The target is a domain of human Neuralized-like protein 4 (NEURL4). The site addressed here combines a short helix, neighbouring strands and loops, and presents basic side chains beside a hydrophobic patch. All structures and binding outcomes described below are computational predictions, and none has been measured experimentally.

Target sequence: TLEFLENHGKNILLSNGNRTATRVASYNQGIVVINQPLVPQLLVQVRIDFLNRQWTSSLVLGVITCAPERLNFPASACALKRAAWLLRGRGVFHNGLKICEKFGPNLDTCPEGTILGLRLDSSGGLHLHVNGVDQGVAVPDVPQPCHALVDLYGQCEQVTIVNP

Starting sequence of the 96-residue helical minibinder: DELERKIEEIIYRAFELMEYGELEEALELIVEAIRLAVENKDKDLLVWAIYIIAMIAQELGDPELLEKVLELAEEAYELTKDPEIKWLIEYLEKDL

Predicted starting complex, target first:
Amino acid sequence: TLEFLENHGKNILLSNGNRTATRVASYNQGIVVINQPLVPQLLVQVRIDFLNRQWTSSLVLGVITCAPERLNFPASACALKRAAWLLRGRGVFHNGLKICEKFGPNLDTCPEGTILGLRLDSSGGLHLHVNGVDQGVAVPDVPQPCHALVDLYGQCEQVTIVNP
Amino acid sequence: DELERKIEEIIYRAFELMEYGELEEALELIVEAIRLAVENKDKDLLVWAIYIIAMIAQELGDPELLEKVLELAEEAYELTKDPEIKWLIEYLEKDL
């Protein structure tokens, strides 16, 4: 069963059998990680439950390629120094380096109810799904094993893992 | 140790300057941090510093600087054998 790991950002409260993550303070410290690594047949999906539009930036979505159980998370996913492949706004980033200027929809404008998905293809390509629609390969060759990560940043205050 | 902490502080300062838009000052600091990390044989800090200089170079948009970053990354790979540096080299080779 897919759940968020108990190791998470310090402003996160887990509920709903650890399938719902809520950021209960501030605008950051909201990193959560899915408990199982991605494999080609696994689609990890989260629904955006609550947004606070007073902030300009919203959630960050991606993967980490290091062991997540004892990782010390920074205040935001964008500050991860290594082993991180992130989708933010329209951009794709690796360890802070922008590797694609524009990919898929702008995550900062996704409304409540949007279902965002991540999966690996058989070549190690990381795919973004939006409301069930494959947006293509964001990252062509992600090292494995990797775990899906969501940073409940800024606007994004709650997400829930949903089944495909 | 004391030198490792100093190097880490320089890298962090360079990152802050880059976020602030002070790209030339950030570049000066990160070049110094790279030199110190090589001398101290600090593999993890070297990898982080190489990513920072790549980010600075990307923001500056200077092709000559990006070529220099590739040279530094190649040297760092020989010292570290870190797959994060190998990935960066391959990425930079495609962009140049």

Initially, Tyr51, Met55 and Gln58 of binder helix 3 lie along the target segment from His94 to Lys98. Helix 5 adds Glu84, Trp87 and Tyr91, while binder Glu8 and Asp82 form salt bridges with target Lys81 and Arg82. Each step mutates the incumbent, the best design so far, and is judged against it.

## Step 1: positions 3, 44 and 55

Leu3→Lys, Asp44→Glu and Met55→Asn together are predicted to diminish binding greatly. Met55 rests against target Gly96 and Leu97, whereas Asn55 keeps the Leu97 contact and hydrogen-bonds to the backbone of Gly96 and Lys98. Glu44 reaches target Lys81, and position 3 stays off the interface. Binder Gln58, Glu84 and Trp87 all lose some packing, which may outweigh the gains. The starting design is retained.

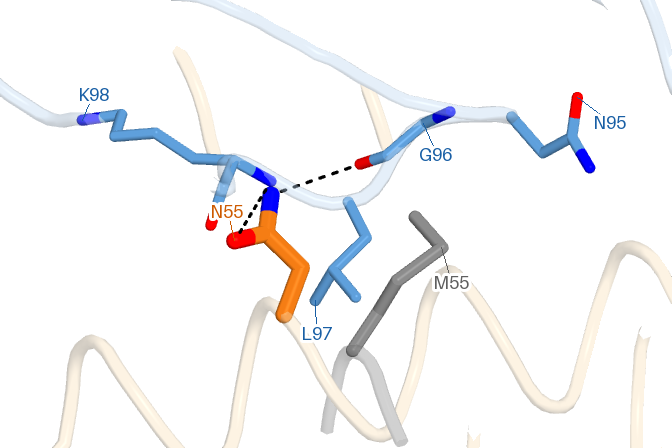
Met55→Asn beside target Asn95 to Lys98, with the old side chain in gray, the new one in orange and target residues in blue. In every panel, a dashed line is a polar contact in that particular model; some don't hold up in repeat predictions, and the text doesn't count them.

## Step 2: positions 18 and 81

With Met18→Val and Lys81→Asp in the binder, predicted binding is weaker. Neither position touches the target steadily, before or after. Binder Met55 loses target Leu97 while helix 1 gains contacts, so the interface offers no clear explanation. Both mutations are dropped.

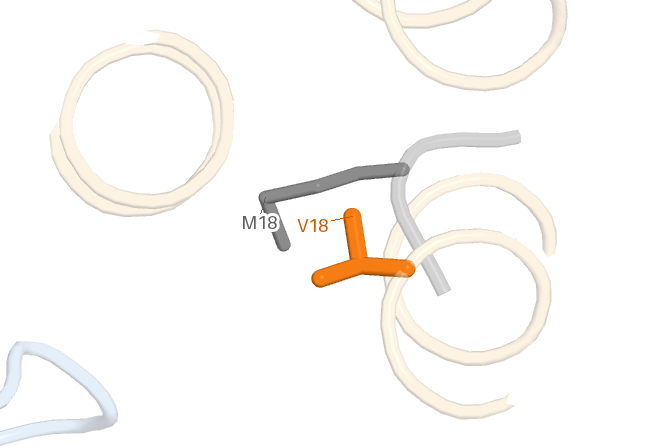
Met18→Val, with no target residue near enough to be drawn.

## Step 3: positions 19, 28 and 55

The variant carrying Glu19→Asp, Glu28→Arg and Met55→Asn is predicted to bind far more weakly and is discarded. Asp19 gains a salt bridge to target Arg88, position 28 makes no contact, and Asn55 again bonds to the target backbone. The packing losses of step 1 recur, suggesting a shared cost.

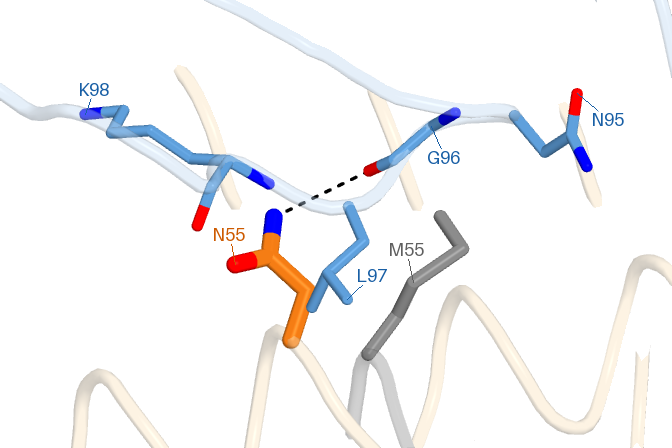
Met55→Asn with target Asn95, Gly96, Leu97 and Lys98.

## Step 4: positions 87 and 91

Trp87→Phe and Tyr91→Gln lower the predicted affinity, and the incumbent stands. Phe87 preserves the contacts with target Trp85, His94 and Ile99. Gln91 still touches target Ile99 but gives up Leu97 and the hydrogen bond to the Lys98 backbone. Removing the tyrosine ring from this hydrophobic patch seems the likelier cause, although neither mutation is tested alone.

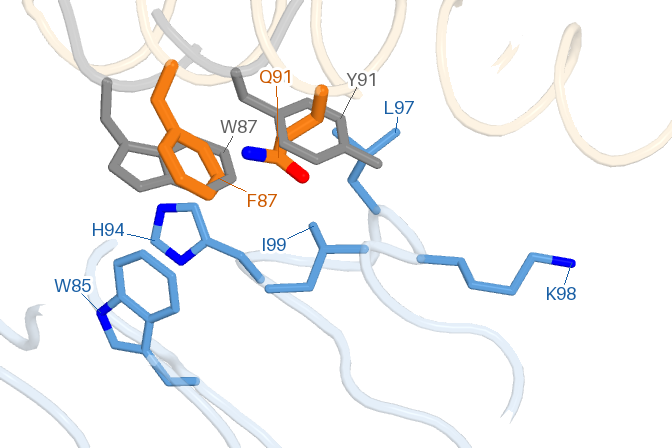
Trp87→Phe and Tyr91→Gln with target Trp85, His94 and Leu97 to Ile99.

## Step 5: positions 20 and 55

Pairing Tyr20→Glu with Met55→Asn is expected to give a much weaker binder. Position 20 has no lasting target contact in either form. Asn55 makes its backbone hydrogen bonds, and binder Gln58 again loses target Leu97, but the mutations' effects cannot be separated. Neither is kept.

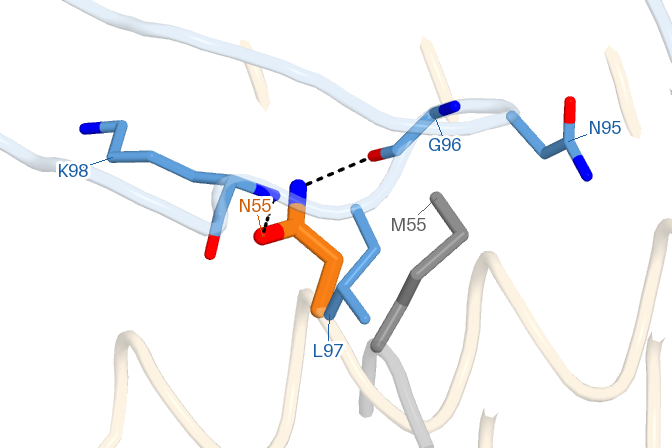
Met55→Asn alongside the target segment from Asn95 to Lys98.

## Step 6: positions 18, 20, 43 and 55

Met18→Val, Tyr20→Lys, Lys43→Pro and Met55→Asn are jointly predicted to boost binding, and this design becomes the incumbent. Of the new residues, only Asn55 meets the target, with the same partners as in earlier steps. Binder Tyr12 gains target Ala79, and Phe15 gains target Cys78 and Phe93, while binder Gln58, Trp87 and Tyr91 lose contacts.

Because Asn55 also occurs in much poorer variants, its companions probably decide the outcome. Proline may suit the start of helix 3, and Lys20 may complement nearby binder glutamates, but neither effect is isolated.

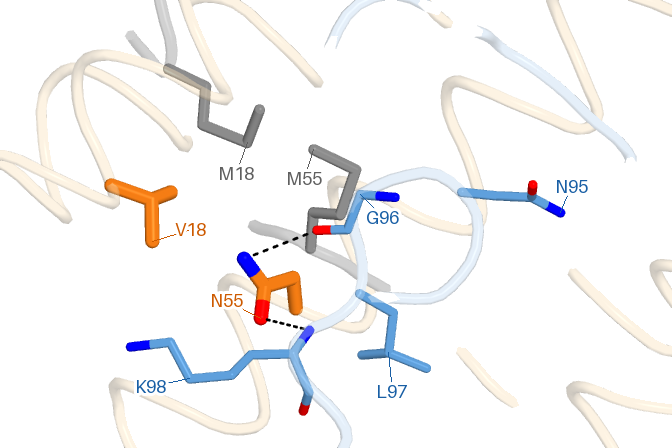
Met55→Asn and Met18→Val, shown with target Asn95 to Lys98.

## Step 7: positions 19, 43 and 48

After Glu19→Asp, Pro43→Lys and Trp48→Tyr, predicted affinity is far lower. In the incumbent, Trp48 spans target Ala79 and Lys81, but the smaller tyrosine reaches only Lys81. Asp19 keeps the salt bridge that Glu19 now makes with target Arg88, yet loses Phe93. Position 43 remains out of contact. Reduced aromatic coverage is one plausible cause, and the set is rejected.

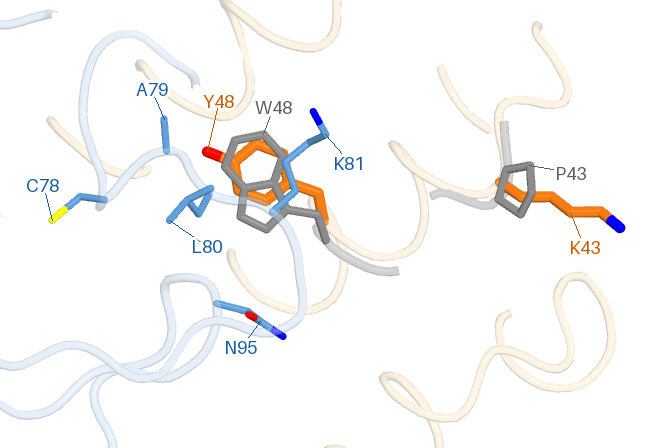
Trp48→Tyr and Pro43→Lys with target Cys78 to Lys81 and Asn95.

## Step 8: positions 3, 19, 43 and 96

With Leu3→Lys, Glu19→Asp, Pro43→Glu and Leu96→Lys, the binder is predicted to bind slightly more tightly, and all four are carried forward. Asp19 again holds target Arg88 and loses Phe93, the other new residues make no contact, and binder Phe15 settles against Arg88. The source of the small gain is unclear. Asp19 and the loss of proline are evidently tolerable here, which points to Tyr48 or Lys43 as the liability in step 7.

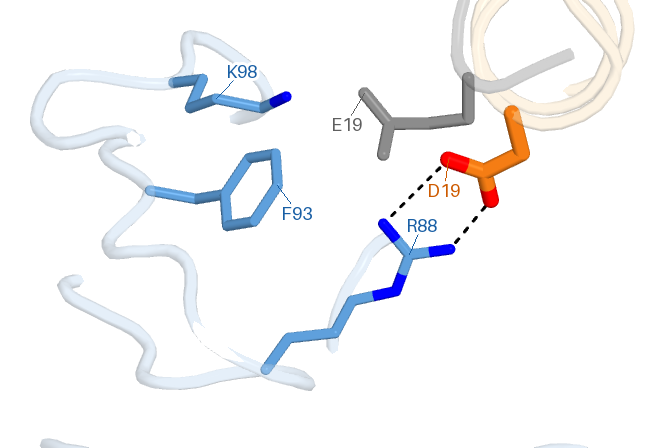
Glu19→Asp with target Arg88, Phe93 and Lys98.

## Step 9: positions 20, 55 and 84

Lys20→Glu, Asn55→Glu and Glu84→Asn make predicted binding far weaker and are not adopted. Glu84 lies against target Arg82 and hydrogen-bonds to His94, Asn95 and the Ala83 backbone; the shorter, neutral Asn84 retains only Asn95. Glu55 keeps target Leu97 and Lys98 but loses Gly96, and position 20 still touches nothing on the target. The eroded polar network probably contributes, though any of the mutations could share responsibility.

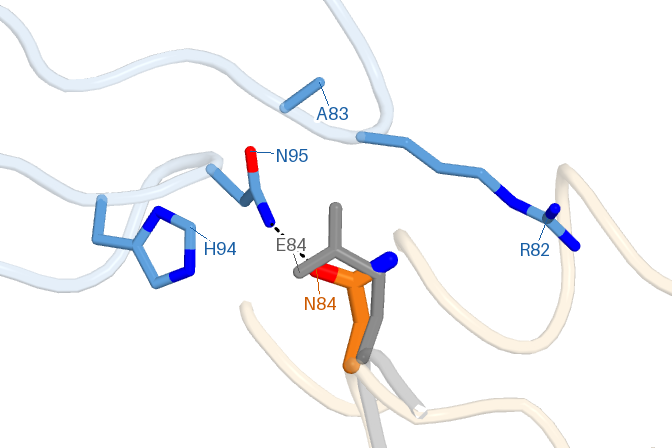
Glu84→Asn with target Arg82, Ala83, His94 and Asn95.

## Step 10: positions 3, 8 and 96

Lys3→Leu, Glu8→Gln and Lys96→Leu leave predicted affinity essentially unchanged, so the incumbent remains. Positions 3 and 96 are away from the target, while Gln8 forfeits the salt bridge to target Lys81. That ion pair appears dispensable, as is common when water competes for the charges.

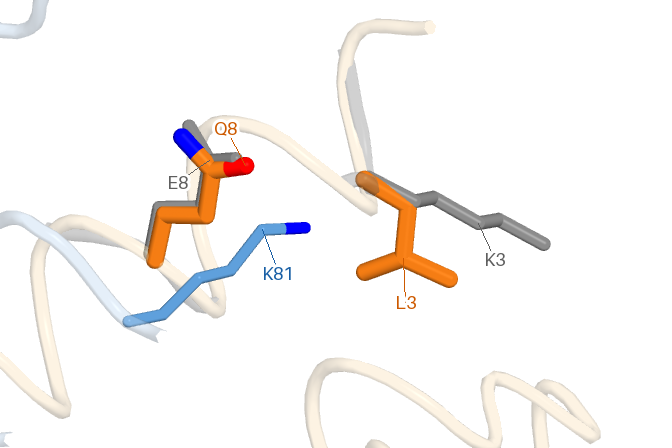
Glu8→Gln and Lys3→Leu, shown with target Lys81.

## Step 11: positions 86 and 96

Lys86→Arg with Lys96→Arg probably weakens predicted binding, and the pair is set aside. Both mutations conserve charge, and neither position engages the target. Binder Tyr51 loses its hydrogen bond to target His94, but how they would cause this is unclear.

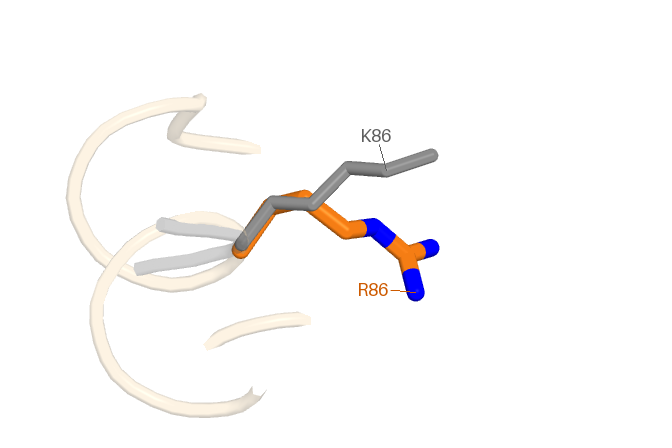
Lys86→Arg, with no target residue close enough to appear.

## Step 12: position 91

Tyr91→Glu alone is predicted to diminish binding severely. Tyr91 covers target Leu97 and Ile99, whereas the variant cannot be placed reliably on the target. A carboxylate is presumably a poor partner for these aliphatic side chains, consistent with the setback involving polar Gln91 in step 4. The tyrosine stays.

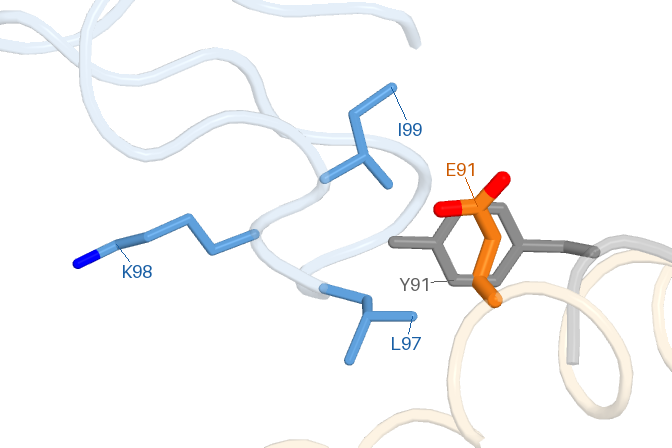
Tyr91→Glu with target Leu97, Lys98 and Ile99.

## Step 13: positions 18 and 59

The design with Val18→Ser and Glu59→Ala is expected to be a slightly stronger binder and replaces the incumbent. Glu59 forms a salt bridge with target Lys98 but also sits near target Glu101; alanine engages neither. Relief of like-charge repulsion may outweigh the lost ion pair, although Ser18, off the interface like the valine, could contribute indirectly.

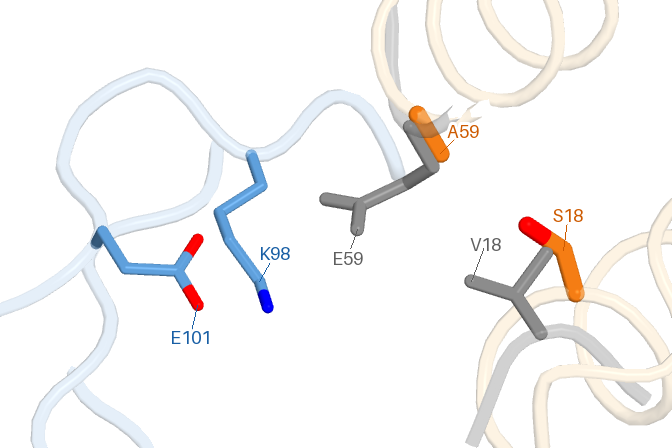
Glu59→Ala and Val18→Ser with target Lys98 and Glu101.

## Step 14: position 52

Predicted affinity is lower with Ile52→His, so isoleucine is retained. Both residues touch target Gly96, but with histidine, binder Phe15 and Asn55 no longer pack there, and Tyr51 loses its hydrogen bond to target His94. The polar ring seems to disturb its neighbours' close fit around the glycine.

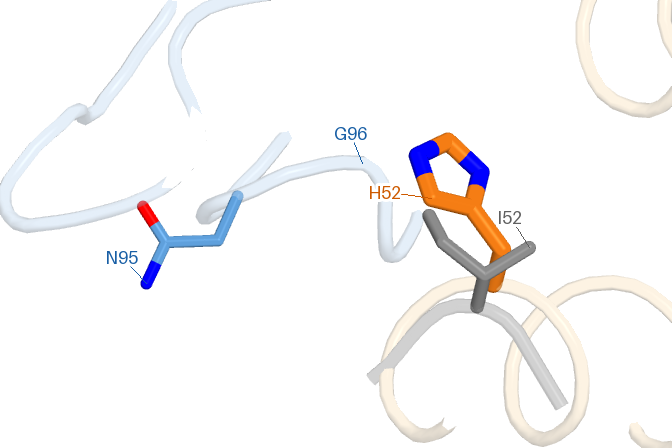
Ile52→His with target Asn95 and Gly96.

## The resulting design

The best design is that of step 13, which combines the mutations of steps 6, 8 and 13 and is predicted to bind far more tightly than the start.

Final sequence: DEKERKIEEIIYRAFELSDKGELEEALELIVEAIRLAVENKDEDLLVWAIYIIANIAQALGDPELLEKVLELAEEAYELTKDPEIKWLIEYLEKDK

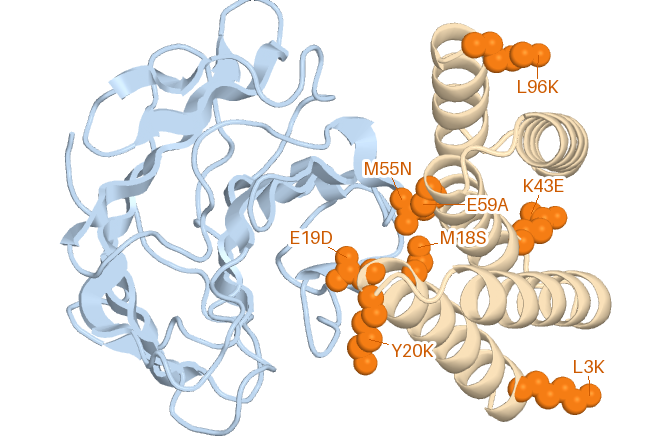
The whole final complex, with the target in pale blue, the binder in pale orange and side chains that differ from the start as orange spheres.

The predictions favor nonpolar cover over target Gly96, Leu97 and Ile99, with the clearest evidence for binder Tyr91 and Ile52. Combined mutations suggest, less firmly, a large aromatic at binder position 48 against target Ala79 and Lys81, and a glutamate at 84 long enough to reach target Ala83, His94 and Asn95. Binder Tyr12, Phe15, Tyr51 and Trp87 extend the modelled aromatic packing, while Asn55 and Gln58 hydrogen-bond to the target Lys98 backbone. Asn55, however, is favored only in some sequence contexts.

Acidic binder residues at 19, 44 and 82 complement target Arg88 and Arg82, whereas the salt bridges from positions 8 and 59 appear optional. The predictions argue against glutamate or glutamine at binder position 91 and histidine at 52, and more tentatively against shortening residues 48 and 84 or placing an acid beside target Glu101.